Q: The target is a DUF2258 domain-containing protein from unclassified Candidatus Hadarchaeia.

Target sequence: MDITEFIGRSVNAPKFLGTLERQGWFVSYTILLAEKHVEDPEGKRIVVAVVLLGDYLWNIQTIRFEEVVYGAERTRRKKLENPPPEIAEKILEEIKHAFERAKELPDHIKKRLEEFKAQTATEAGSF

Starting nanobody, numbered sequentially: QVQLVESGGGLVQAGGSLRLSCAASGRTDSINAVGWFRQAPGKERDIVAAILLRSGSTYYADSVKGRFTISRDNAKNTVYLQMNSLKPEDTAVYYCNAETRNYRLRKTYFSWGQGTQVTVSS

The predicted pose of the binder on its target:
Amino acid sequence: MDITEFIGRSVNAPKFLGTLERQGWFVSYTILLAEKHVEDPEGKRIVVAVVLLGDYLWNIQTIRFEEVVYGAERTRRKKLENPPPEIAEKILEEIKHAFERAKELPDHIKKRLEEFKAQTATEAGSF
Amino acid sequence: QVQLVESGGGLVQAGGSLRLSCAASGRTDSINAVGWFRQAPGKERDIVAAILLRSGSTYYADSVKGRFTISRDNAKNTVYLQMNSLKPEDTAVYYCNAETRNYRLRKTYFSWGQGTQVTVSS
Repeated sequence: MDITEFIGRSVNAPKFLGTLERQGWFVSYTILLAEKHVEDPEGKRIVVAVVLLGDYLWNIQTIRFEEVVYGAERTRRKKLENPPPEIAEKILEEIKHAFERAKELPDHIKKRLEEFKAQTATEAGSF
Repeated sequence: QVQLVESGGGLVQAGGSLRLSCAASGRTDSINAVGWFRQAPGKERDIVAAILLRSGSTYYADSVKGRFTISRDNAKNTVYLQMNSLKPEDTAVYYCNAETRNYRLRKTYFSWGQGTQVTVSS
């Protein structure tokens, strides 16, 4: 399963984030962000999955993995380009599940999508 | 029940730096997240940076990555936005937002500051 299937696609954001929250994700509804911490039993590290939605179209803008790095004075995050495959697969299944439950868009998002497509077509057709 | 006071805005030349502060008071122990947003004239309010206070996770808009840093001082209940290498397109009113989340009731509460103007001259 490929994360690029979801990037750019709009969802019912409260339902999408609510579904992830029920699956144990930490969610911010103000900034439309969800994250989940998963312990890697083999690597002794904590992997963080992050999903960010756009505020206007409620489109999935970011799906990424990070690693928690413990320092002497503070805990940090760094991007993790190659997450453990078992963790990545489970995380993507949870995202897919939330997407499927939230793919029916409310009317105000449908209208914004229609307006966005119309504006983009007009700009492209000016030649 | 959370009050937010922004400070640190002003006029600065391109390439310069500013540090915004968002001081929280009231029932600050329940704040889940703090975000910085900005709104330029004629544009929508957009996210700039955010921090989830429970995990320390930070997020940045692509247009500010590498130039802006969000941080927190738990002892002072204050979140900062360090803005470096400022550009004229960063000119906007900057707002902080505090999200309070009650996970048992699945209820979210929001507080917005009044905003602070940042103007970057060329």

A: All structures and binding effects here are computational predictions, with no experimental measurements behind them.

Q: Do R54M in CDR2 and R106W and F110W in CDR3 add up to a gain in affinity?

A: Yes, predicted affinity improves. The two arginines only graze the target, whereas M54 rests against its F26 and W106 against its E21 and R22. W110 keeps the phenylalanine's contact with target Y29 and adds a hydrogen bond to T30, which an indole NH allows. No single edit can be credited, and all three enter the baseline.

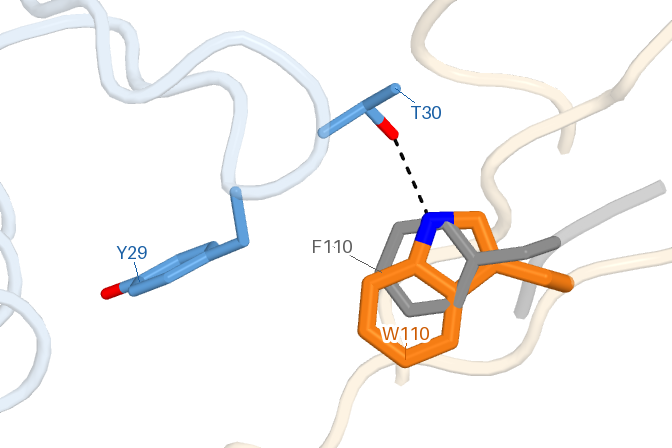
F110W beside target Y29 and T30, with the old side chain gray, the new one orange and target residues blue. These views use one predicted model apiece and draw its polar contacts as dashes; only those that persist from model to model count as bonds in the text.

Q: Does S57G in CDR2 favour or disfavour binding?

A: It disfavours predicted binding. The serine hydrogen-bonds to target E35 and R77. Glycine has no hydroxyl and loses both bonds, which probably explains the drop. The baseline stands.

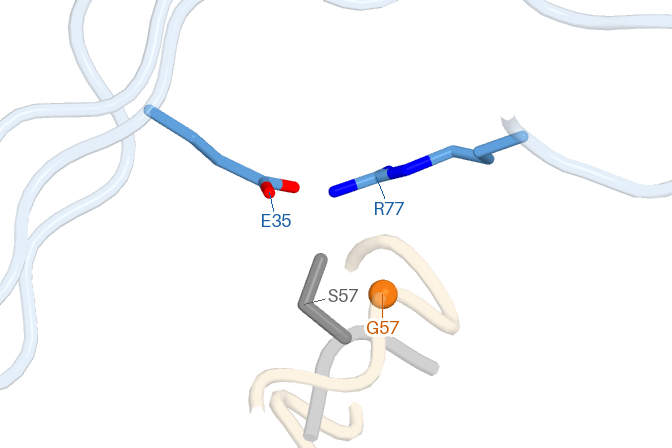
S57G with target E35 and R77.

Q: Does Y59G in CDR2 push affinity up or down?

A: Down, in the prediction. The tyrosine lies against target I31, L33 and V50 and hydrogen-bonds to E35. Glycine leaves those hydrophobic side chains without their partner, and the pose shifts, suggesting that the ring helps seat the binder. Y59 stays.

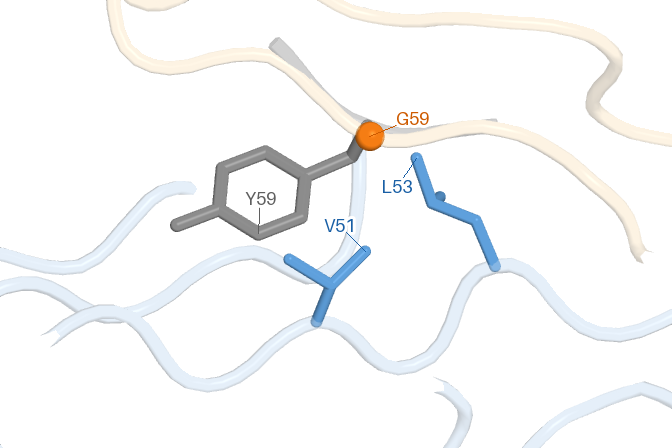
Y59G near target V51 and L53, with the old binder laid onto the new pose.

Q: Is R101Y in CDR3 harmful or helpful to the complex?

A: It is predicted to be very harmful. The arginine forms a salt bridge with target E21 and both touches and hydrogen-bonds to Y29. Tyrosine cannot supply the charge, a likely reason the candidate has no reliable binding position. R101 stays.

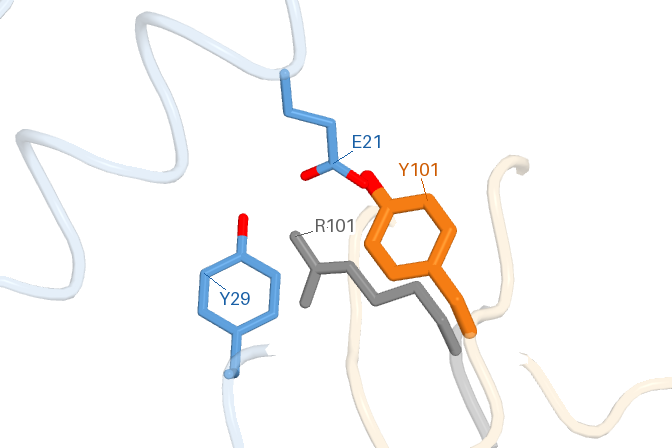
R101Y with target E21 and Y29.

Q: In what direction, if any, do N32V in CDR1 and M54Y in CDR2 move binding?

A: Upward, as modelled. Position 32 only brushes target V27 either way, while Y54 takes over the methionine's contact with target F26, where two aromatic rings may fit well. Binder R101 trades its hydrogen bond to target Y29 for one to the V27 backbone, and binder Y103 gains one to target E21. The edits' shares are unclear, and both join the baseline.

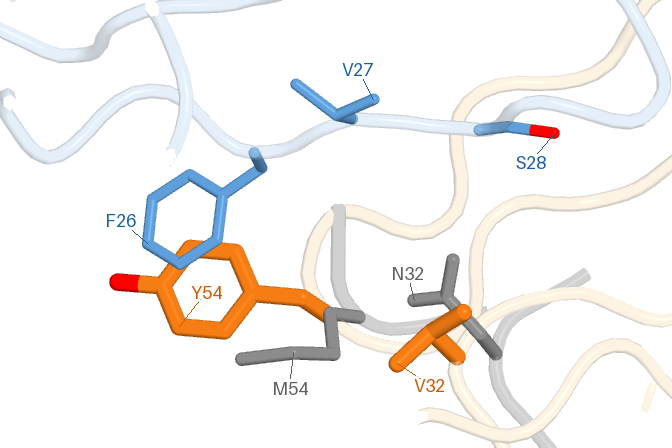
M54Y and N32V with target F26, V27 and S28.

Q: Do E99F and W110Y, both in CDR3, bring a gain in affinity?

A: No, predicted affinity falls sharply. E99 hydrogen-bonds to target S28 and T30 and to the backbone of Y29 and T30, and W110 also bonds to T30. Phenylalanine cannot maintain that network, though this candidate cannot separate the two edits. It has no dependable pose and is dropped.

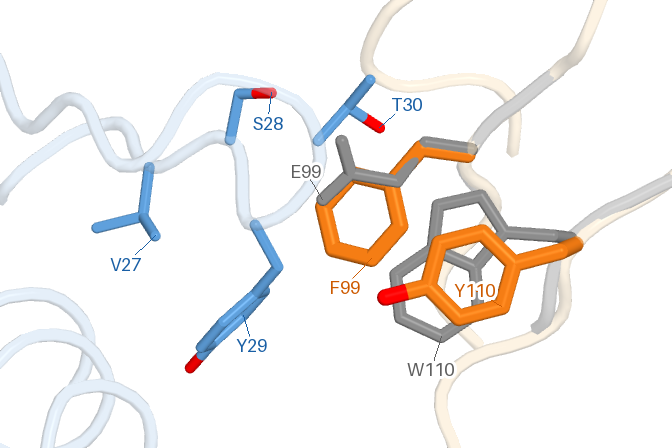
E99F and W110Y laid onto the earlier pose, with target V27, S28, Y29 and T30.

Q: Does S57R in CDR2 favour or disfavour binding?

A: It favours binding in the model. Where serine hydrogen-bonds to target E35 and R77, arginine forms salt bridges with E35 and E66 and lies along L33 and R77. Reaching both glutamates seems to outweigh the like charges of nearby target R64 and R77. Binder S55 also gains a backbone hydrogen bond to target R77. R57 enters the baseline.

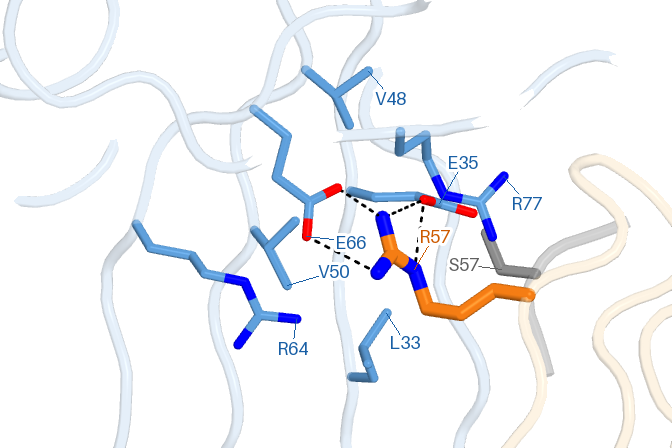
S57R among target L33, E35, R64, E66 and R77.

Q: Do S55H in CDR2 and Y103E in CDR3 push affinity up or down?

A: Down, by the computation. Histidine touches target F26, E35 and H37 but loses the serine's hydrogen bond to E35. Y103 only skims target E21, and E103 makes no lasting contact, perhaps repelled by that glutamate. Either edit could be responsible, and neither is kept.

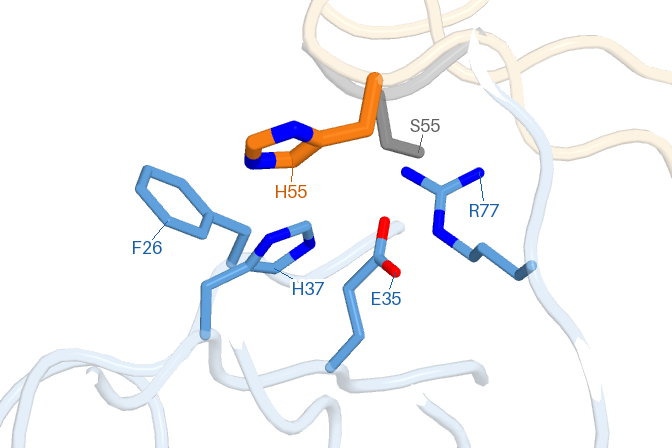
S55H with target F26, E35, H37 and R77.

Q: Are Y54D and Y59R in CDR2, with N97F in CDR3, harmful or helpful?

A: Very harmful, the prediction says. Y54 rests on target F26 and Y59 on target I31, so charged side chains replace two rings facing hydrophobic partners, a plausible mismatch. N97 hardly reaches target T30. No trustworthy pose emerges and the blame cannot be divided. The baseline holds.

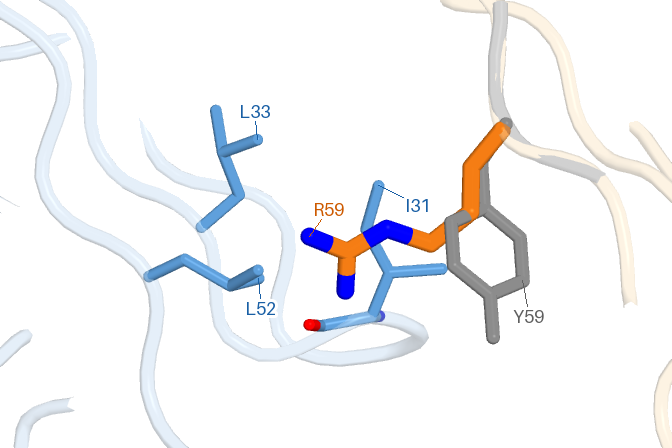
Y59R laid onto the earlier pose, with target I31, L33 and L52.

Q: In what direction, if any, does E99F alone move binding?

A: Steeply downward in the model. Even with W110 intact, the candidate has no convincing pose. The target's S28 to T30 stretch offers hydroxyls and backbone groups that suit a carboxylate, and a nonpolar ring probably leaves them unsatisfied. E99 stays.

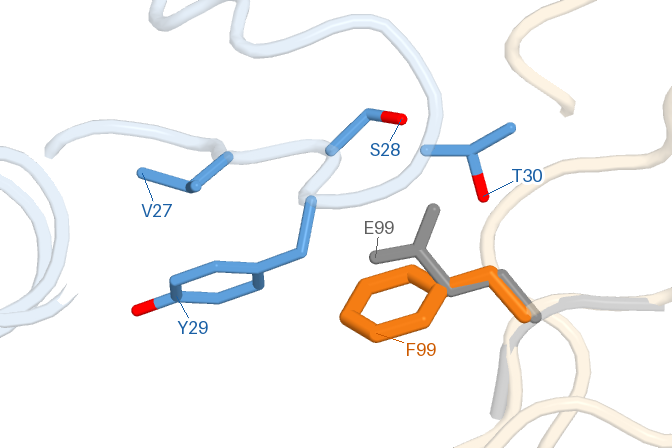
E99F laid onto the earlier pose, with target V27, S28, Y29 and T30.

Q: Is G56N in CDR2 a gain-of-affinity edit?

A: Yes, computed affinity improves. Both residues are only marginally in contact with target R77, so direct contacts do not explain it. Elsewhere, binder Y54 reaches target H37, and binder R101 regains close contact with target E21 and its bond to the V27 backbone, both lost with S57R. The effect may be indirect. N56 joins the baseline.

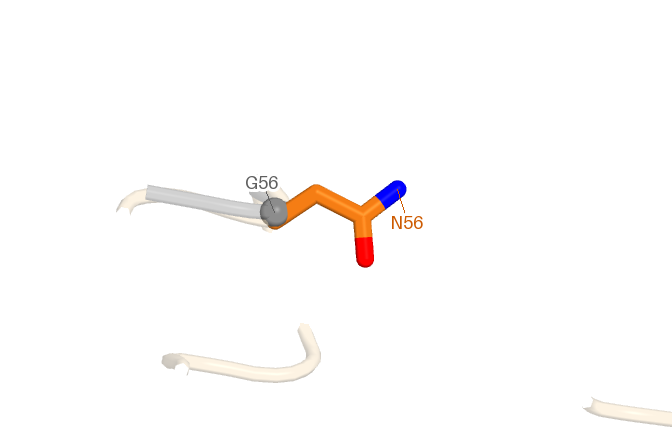
G56N, with no target residue close enough to be drawn.

Q: Do A33T in CDR1, with L52I and R57S in CDR2, favour or disfavour binding?

A: They strongly disfavour predicted binding. T33 adds a hydrogen bond to target S28, and I52 adds target L33 to the leucine's contacts with F26 and I31. However, S57 gives up both salt bridges for a hydrogen bond to target R77. That loss is the likeliest cause, though not isolated here. None is kept.

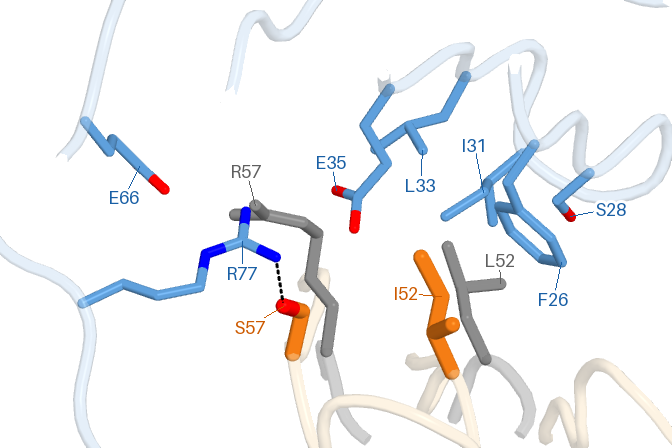
R57S and L52I with target F26, I31, L33, E35, E66 and R77.

Q: Do Y59M in CDR2 and E99D in CDR3 push affinity up or down?

A: Far down, as predicted. Methionine removes the ring beside target I31. Aspartate keeps the charge but is one carbon shorter, so it may fall short of target S28 to T30. With no reliable pose and two edits, the cause remains open. The baseline is unchanged.

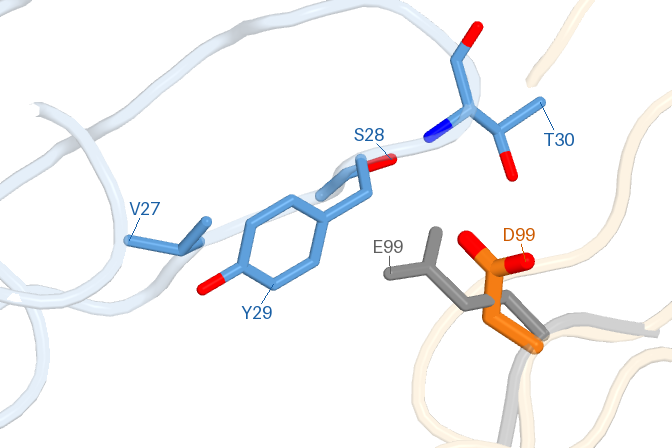
E99D laid onto the earlier pose, with target V27, S28, Y29 and T30.

Q: Is R57S alone harmful or helpful?

A: Very harmful in the model. Serine still hydrogen-bonds to target E35 and R77, but the salt bridges to E35 and E66 and the contact with L33 vanish, as does binder S55's backbone bond to target R77. Length and positive charge both appear to matter, so R57 stays.

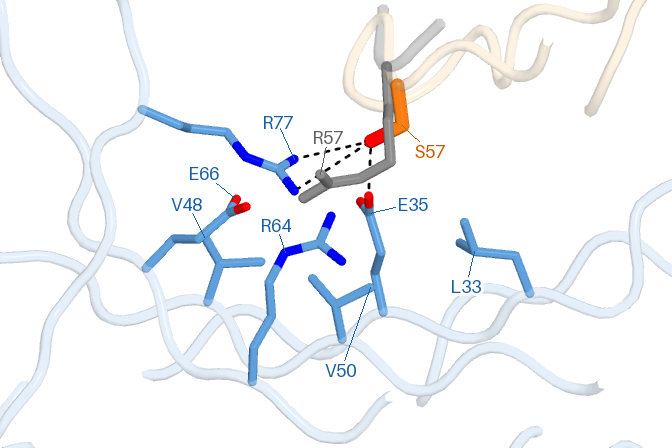
R57S among target L33, E35, R64, E66 and R77.

Q: In what direction, if any, does S55W in CDR2 move binding?

A: Sharply downward, by prediction. Tryptophan leans on target H37 and keeps the backbone bond to R77 but, like histidine, loses the hydrogen bond to E35. A small hydroxyl seems more useful here than a bulky ring. S55 stays.

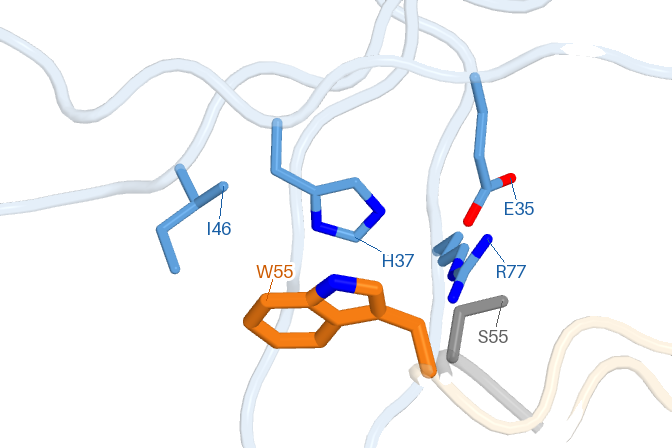
S55W with target E35, H37, I46 and R77.

Q: Is R101L in CDR3 a gain-of-affinity edit?

A: No, it greatly reduces predicted affinity. Leucine can replace neither the salt bridge to target E21 nor the hydrogen bond to the V27 backbone. As with tyrosine, no credible pose is found, which points to a need for arginine's charged tip. R101 stays.

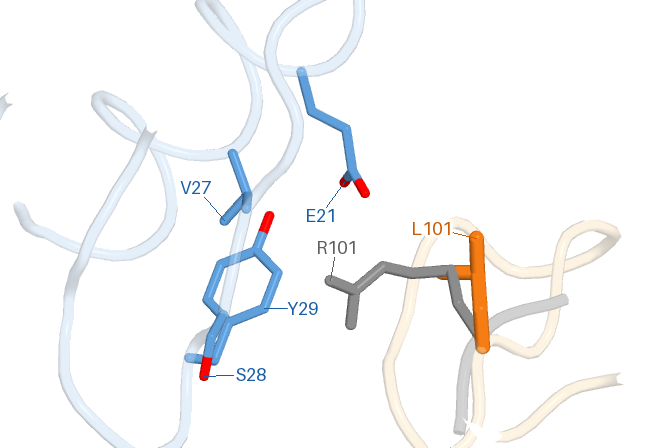
R101L laid onto the earlier pose, with target E21, V27, S28 and Y29.

Q: Do R57S in CDR2 and W106G in CDR3 favour or disfavour binding?

A: They strongly disfavour modelled binding. S57 again loses the salt bridges, and G106 abandons the tryptophan's contacts with target E21 and R22. Since R57S alone is already very costly, the share of W106G is unknown. Neither is kept.

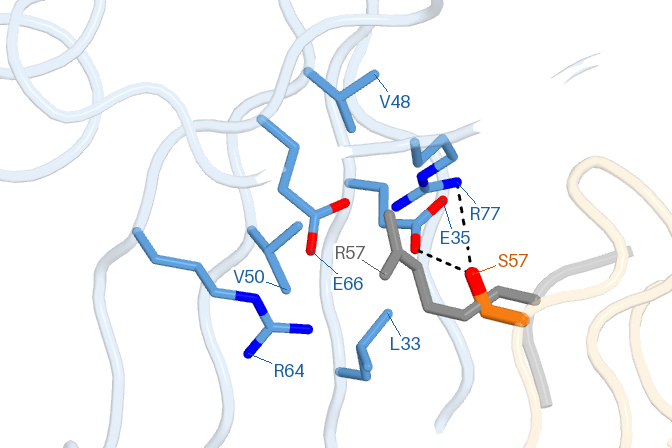
R57S with target L33, E35, R64, E66 and R77.

Q: Which design is best overall?

A: The baseline carrying N32V, R54Y, G56N, S57R, R106W and F110W. It is predicted to bind far better than the start, with a confidently modelled interface.

Its sequence: QVQLVESGGGLVQAGGSLRLSCAASGRTDSIVAVGWFRQAPGKERDIVAAILLYSNRTYYADSVKGRFTISRDNAKNTVYLQMNSLKPEDTAVYYCNAETRNYRLWKTYWSWGQGTQVTVSS

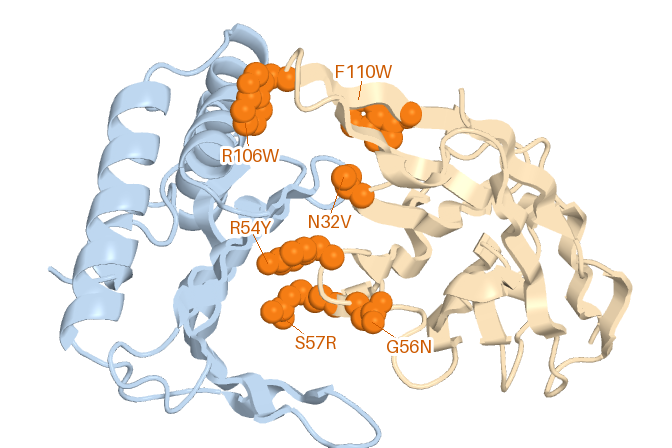
The whole final complex, with the target pale blue, the binder pale orange and side chains that differ from the start as orange spheres.

Q: What does this target want from a binder?

A: The predictions most clearly favour three charged binder residues: R57 bridging target E35 and E66, R101 pairing with target E21, and E99 hydrogen-bonding along target S28 to T30. They also favour a small hydroxyl at binder position 55 for target E35, and tyrosine at 59 against target I31.

Around these, the best design places Y54 on target F26 and H37, W106 on target E21 and R22, and W110 on target Y29 and T30, although those positions are only tested alongside other edits. N56 is predicted to help, perhaps indirectly.

The predictions argue against shortening binder R57, replacing R101 or E99 with uncharged, hydrophobic side chains, removing the side chain at 59, or putting a bulky ring at 55. Extra contacts do not appear to make up for losing these salt bridges and hydrogen bonds.